# Reading an interface: minibinder variants against an SCP2 domain

The target is an SCP2 domain-containing protein from Gammaproteobacteria, possibly a single domain of the full protein.

Target sequence: MLTQFLADKSAEMAPHFQPAFLQRPQTNFQFIFDSGDPFYLEVDGASFKFTPGEIEQPTITLYIKDHATCWNLLDGSLDGMNAFMDGSYRADGNIVLSQLILYLFRSLEPVLNYEIQD

Starting minibinder, 63 residues: HLFLLFSELSPKHQDIVKELFTKVKEAAKIYGSSGSKELVAKLISDIFNSPKAIEASAVFDNN

The site is largely helical, with a hydrophobic surface formed by target F21, M81, F84, M85, I95, V96, L100 and Y103. It also takes in strand residues Y63 and R90 to D92, and loop residues such as Q18, G93 and N94. The binder meets it with an N-terminal loop and three helices.

All structures and binding outcomes here come from computation, with nothing measured in the lab. Each design is made from, and compared with, the best one so far, called the template. Below, residues belong to the binder unless marked as the target's.

## F6->R and I47->M

In the binder's loop, F6 rests on target F84 and M85, while I47 in helix 2 contacts target V96. Can I order F6->R with I47->M without worrying about losing binding?

Prediction: No, binding likely drops sharply. The complex cannot be modelled with confidence, so the new contacts are unknown and neither mutation can be singled out.

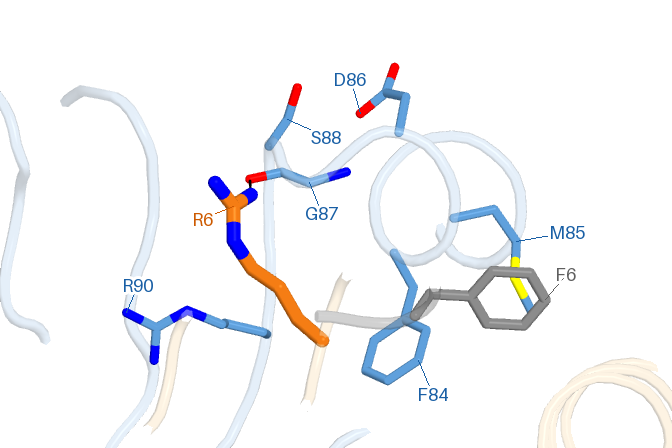
F6->R near target F84, M85 and R90, with the old side chain gray, the new one orange and target residues blue. Each close-up shows one of several predicted models, with close polar atoms joined by dashes; some don't hold up in repeat predictions, and the text doesn't count them.

## L20->N

L20 in helix 1 lies against target V96. What is the effect of L20->N on binding?

Prediction: Negative. Asparagine only grazes target I95, V96 and Q99, and S57 loses its hydrogen bond to target N94. A polar amide is probably a poor cover for this hydrophobic spot.

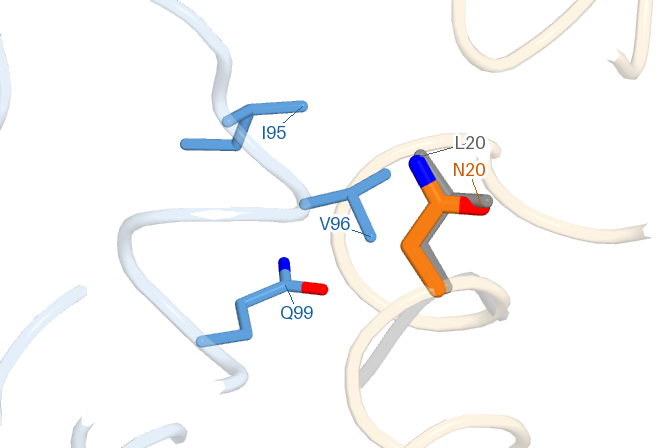
L20->N beside target I95, V96 and Q99.

## Y31->R

Y31 in helix 1 hydrogen-bonds to target Q18 and contacts target F21 and L108. Is the Y31->R design a stronger or weaker binder than the template?

Prediction: Weaker. Arginine still reaches target F21 and L108, but the bond to Q18 disappears, as do contacts elsewhere with target N94 and L97. Its flexible chain may be an incomplete substitute for the ring and hydroxyl.

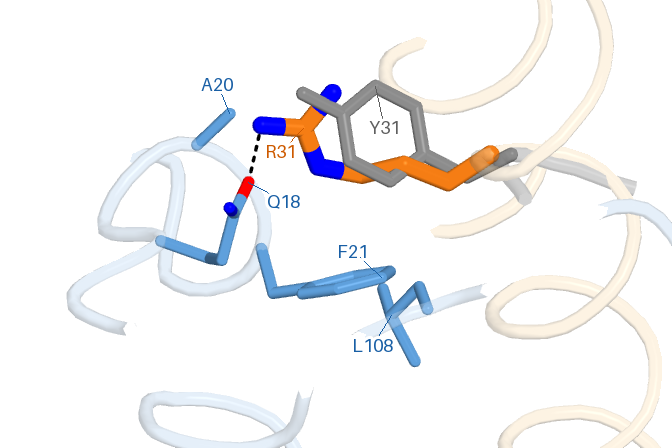
Y31->R with target Q18, A20, F21 and L108.

## Y31->I

Isoleucine offers a purely aliphatic side chain where Y31 meets target Q18, F21 and L108. Does Y31->I cost us anything in binding?

Prediction: Yes, some binding is lost. Isoleucine touches only target F21, suggesting that hydrophobicity cannot replace tyrosine's reach and hydrogen bonding.

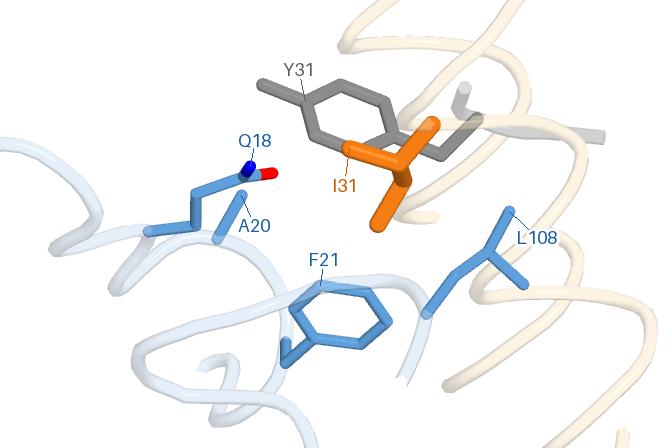
Y31->I with target Q18, A20, F21 and L108.

## F6->R and Y31->Q

F6 covers target F84 and M85, and Y31 spans target Q18, F21 and L108. Can I order F6->R with Y31->Q and expect to keep binding?

Prediction: No, binding likely drops. R6 gives up the hydrophobic contacts and sits near target R90, another positive charge, while Q31 retains only target F21. Either change could contribute.

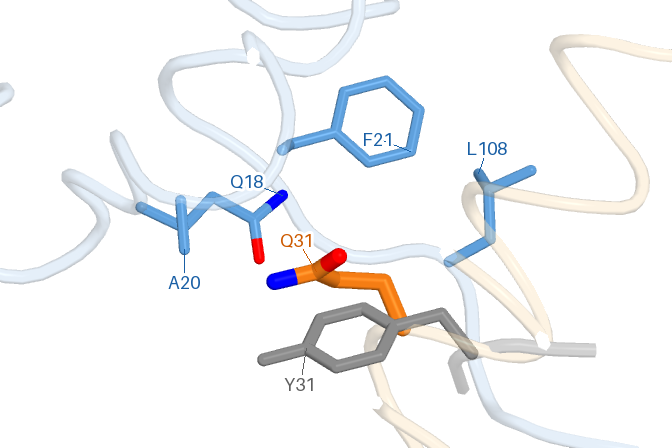
Y31->Q with target Q18, A20, F21 and L108.

## S57->Q

S57 in helix 3 touches target N94, hydrogen-bonding to it and to the backbone of target I95. What is the effect of S57->Q on binding?

Prediction: Positive. Glutamine bonds to the backbone of both target G93 and I95 while resting on N94, so its longer amide side chain seems to suit this stretch. Among other shifts, D61 no longer sits close to the like charge of target D92. This design becomes the template.

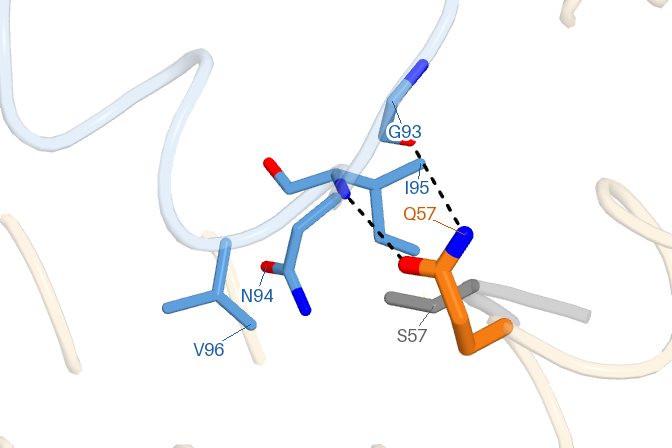
S57->Q alongside target G93, N94, I95 and V96.

## K18->W and F21->T

In helix 1, K18 contacts target M81 and M85, and the binder's F21 nestles among target M81, F84, I95 and Q99. Is the design with K18->W and F21->T stronger or weaker than the template?

Prediction: Much weaker. W18 keeps both methionine contacts, but T21 loses target F84 and I95. Removing the large ring is the likelier cause, though the mutations are not tested separately.

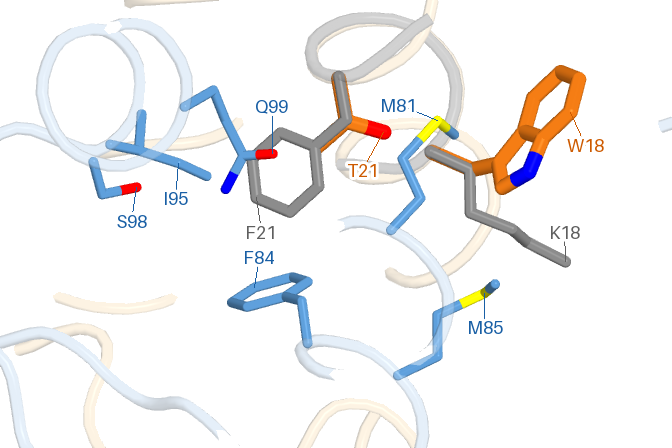
K18->W and F21->T among target M81, F84, M85, I95 and Q99.

## F3->P

F3, in the binder's loop, leans on target Y63 and D92. Does F3->P cost us any binding?

Prediction: No, it gains binding. Proline keeps those partners, adds target R90 and A91, and forms a backbone hydrogen bond to R90, which binder L2 now touches too. Its rigid ring may shape the loop to fit the target strand. P3 joins Q57 in the template.

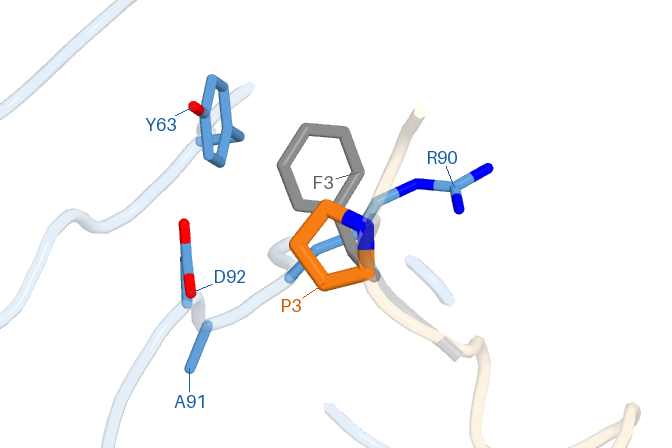
F3->P beside target Y63, R90, A91 and D92.

## I44->M

I44 in helix 2 meets target Q23 and L100. Can I order I44->M without risking binding?

Prediction: Yes, binding should hold steady. Methionine keeps both contacts and also reaches target F21, so either hydrophobic side chain appears adequate. The template retains I44.

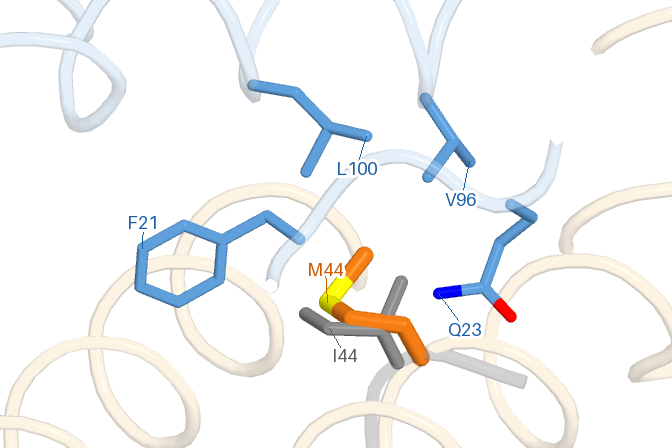
I44->M with target F21, Q23, V96 and L100.

## K18->R

In the current template, K18 lies along target M85. What does K18->R do to binding?

Prediction: Neutral. Arginine preserves the charge and just brushes target M81 and M85, suggesting that close packing here matters little. K18 stays.

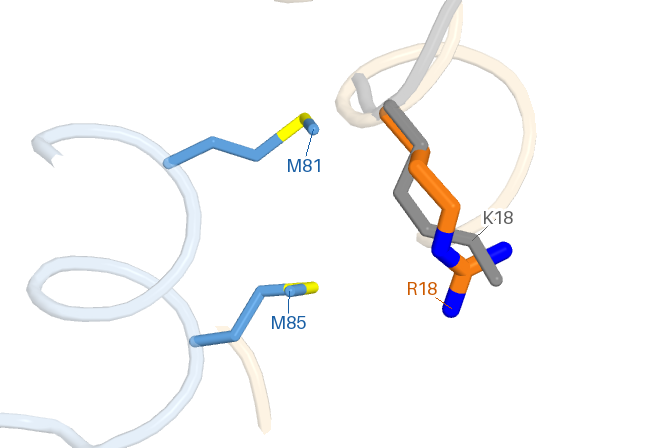
K18->R near target M81 and M85.

## E26->K and I30->V

Neither E26 nor I30, both in helix 1, touches the target consistently. Do E26->K and I30->V together make a stronger or weaker binder?

Prediction: Neither, about on par with the template. K29 picks up target I116, but the new residues still lack stable contacts, which may explain why even a charge reversal is tolerated. The pair is not carried forward.

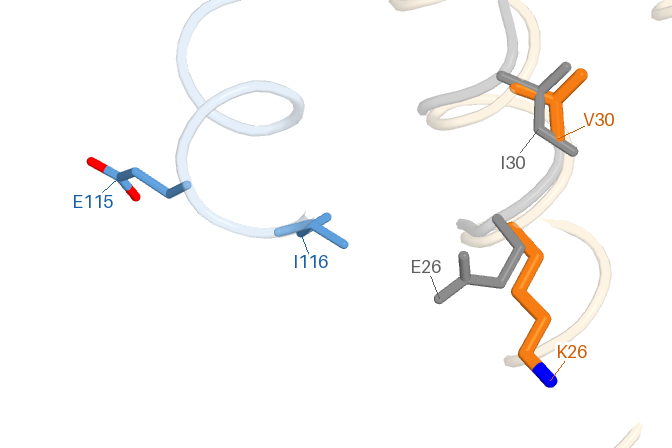
E26->K and I30->V with target E115 and I116.

## G32->I

G32 in helix 1 makes only glancing contact with target E109. Does G32->I cost us anything?

Prediction: No cost; binding holds. Isoleucine finds no lasting partner on the target, so its bulk apparently goes unused. The template keeps glycine.

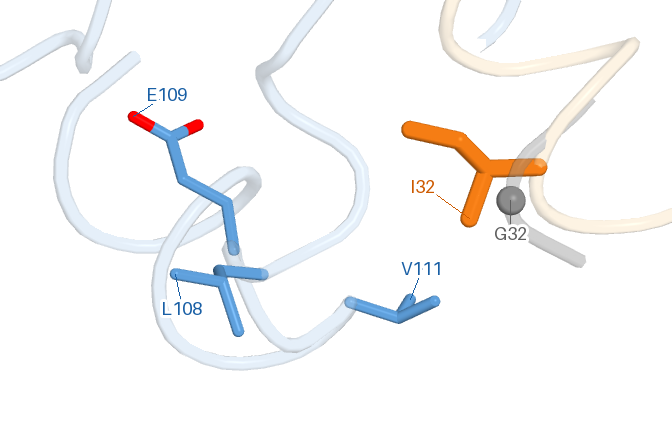
G32->I with target L108, E109 and V111.

## F21->L and I44->K

The binder's F21 contacts target M81, F84, I95 and Q99, and I44 contacts target Q23 and L100. Can I order F21->L with I44->K without worrying about binding?

Prediction: No, binding likely falls steeply. L21 loses target I95, while K44 leaves target L100 and scarcely reaches Q23. A smaller side chain at one hydrophobic patch and a charge at another could both be responsible.

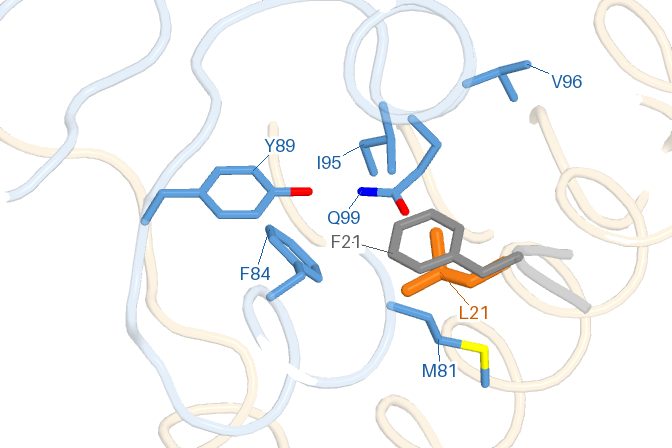
F21->L among target M81, F84, I95 and Q99.

## F48->K

F48 in helix 2 spreads across target N94, V96, L97 and L100. What is the effect of F48->K on binding?

Prediction: Neutral. Lysine retains only target V96, and the binder's F21 loses target I95. The contacts do not explain this tolerance. F48 remains in the template.

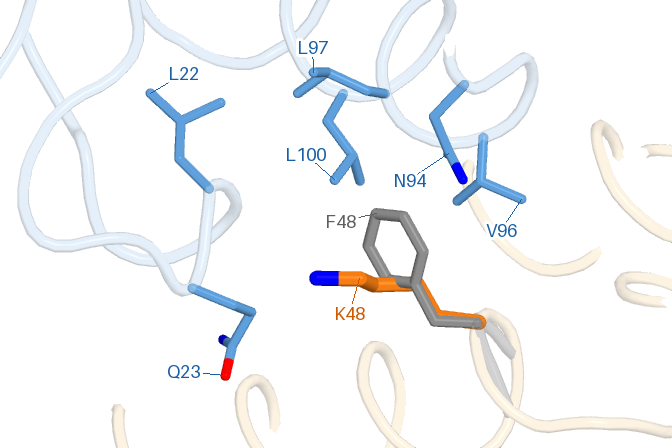
F48->K with target N94, V96, L97 and L100.

## A56->V

A56 in helix 3 lightly touches target I95. Is the A56->V design a stronger or weaker binder than the template?

Prediction: Stronger. Valine also only skims target I95, but L20 regains a contact with target V96 that lapsed with S57->Q. The benefit may be indirect, through a shift in how the helices sit. V56 enters the template.

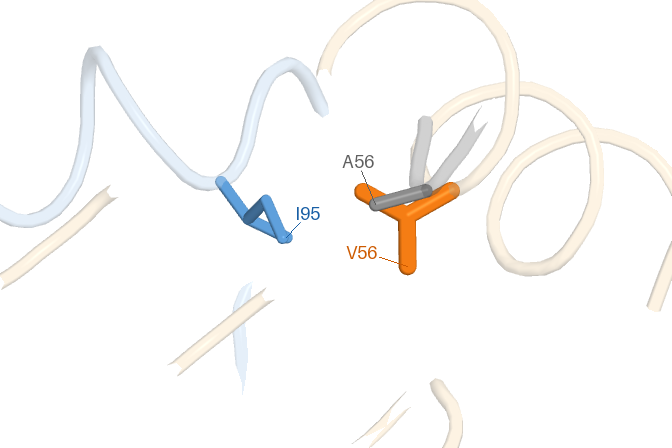
A56->V near target I95.

## F21->H

The binder's F21 again starts against target M81, F84, I95 and Q99. Does F21->H cost us anything in binding?

Prediction: No cost; binding holds. Histidine contacts target M81, Q99 and Y103, hydrogen-bonding to the latter two. These bonds may offset the lost hydrophobic contacts and the loss of K25's salt bridge to target D79. The template keeps phenylalanine.

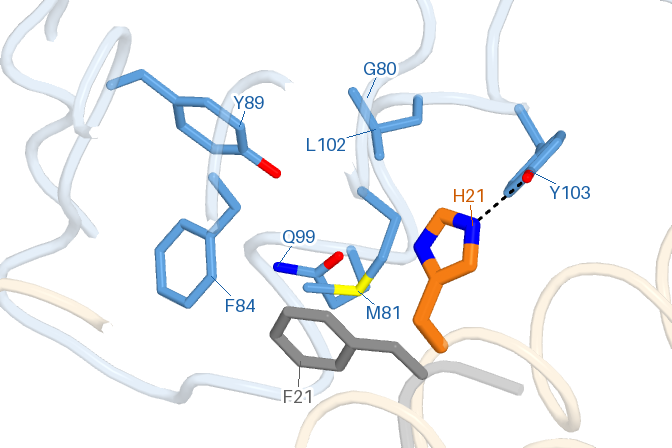
F21->H among target M81, F84, Q99 and Y103.

## K37->E

K37 in helix 2 hardly reaches target A20. Can I order K37->E and expect to keep binding?

Prediction: Yes, binding should hold steady. Glutamate settles against target A20 as Y31 loses that contact, and the sign of the charge seems unimportant here. K37 is retained.

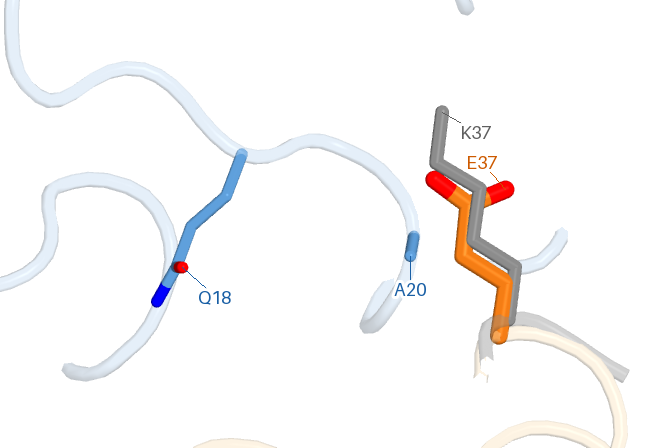
K37->E near target Q18 and A20.

## S33->E and V40->L

S33 in helix 1 has no consistent target partner, while V40 in helix 2 touches target F21. What is the joint effect of S33->E and V40->L on binding?

Prediction: Positive. L40 covers target A20 as well as F21, and K37 also closes onto target A20, while E33 makes no stable contact. Leucine's extra reach is a plausible reason, but neither mutation is tested alone. Both pass into the template.

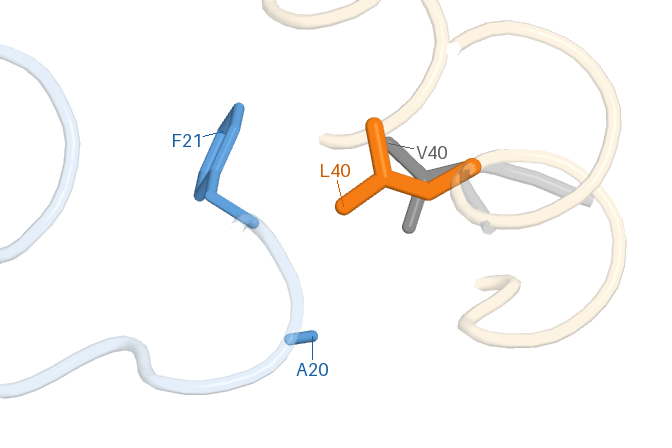
V40->L beside target A20 and F21.

## I47->E

I47 in helix 2 sits against target V96. Is the I47->E design stronger or weaker than the template?

Prediction: Weaker. Glutamate makes only marginal contact with target V96, and L20 loses its hold on that residue too. A carboxylate probably suits this nonpolar surface poorly, and I47 stays.

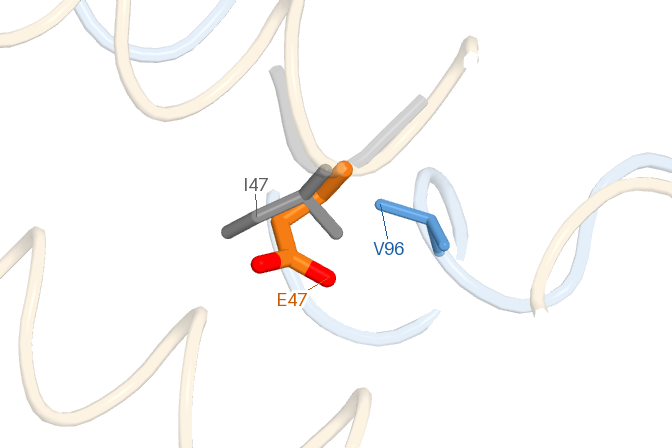
I47->E next to target V96.

## The resulting design

The best design overall carries F3->P, S33->E, V40->L, A56->V and S57->Q. It is predicted to bind far better than the starting design, with a confidently modelled interface.

Its sequence: HLPLLFSELSPKHQDIVKELFTKVKEAAKIYGESGSKELLAKLISDIFNSPKAIEVQAVFDNN

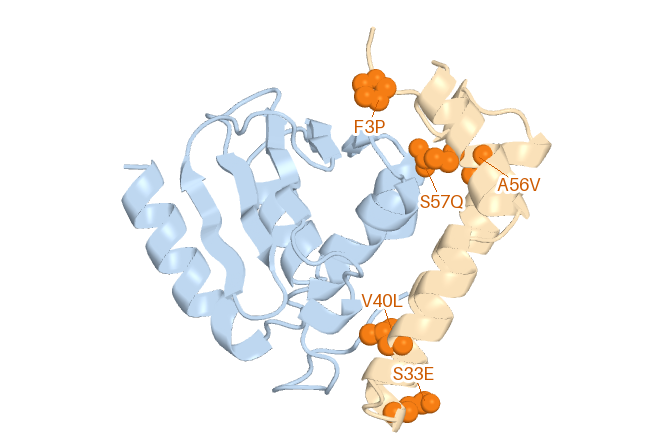
The whole complex, with the target pale blue, the binder pale orange and side chains that differ from the start as orange spheres.

## What this target wants from a binder

The predictions favor a broad hydrophobic face. Binder F6, V17, F21 and F60 gather around target F84; L20, I47 and F48 cover target V96; and A28, Y31, L40 and I44 surround target F21.

Around that face, they favor proline at binder position 3 against the target strand, glutamine at 57 to bond with the target backbone, and valine at 56. Tyrosine is preferred over arginine or isoleucine at 31, and leucine at 40 is favored in company with glutamate at 33. Histidine at 21, methionine at 44 and lysine at 48 are each tolerated, while the mutations at 26, 30, 32 and 37 leave predicted binding about level.

The predictions argue most directly against asparagine at 20 and glutamate at 47, which suggests keeping both positions nonpolar beside target V96. Arginine at 6, threonine or leucine at 21 and lysine at 44 also look best avoided, though that evidence comes only from paired mutations.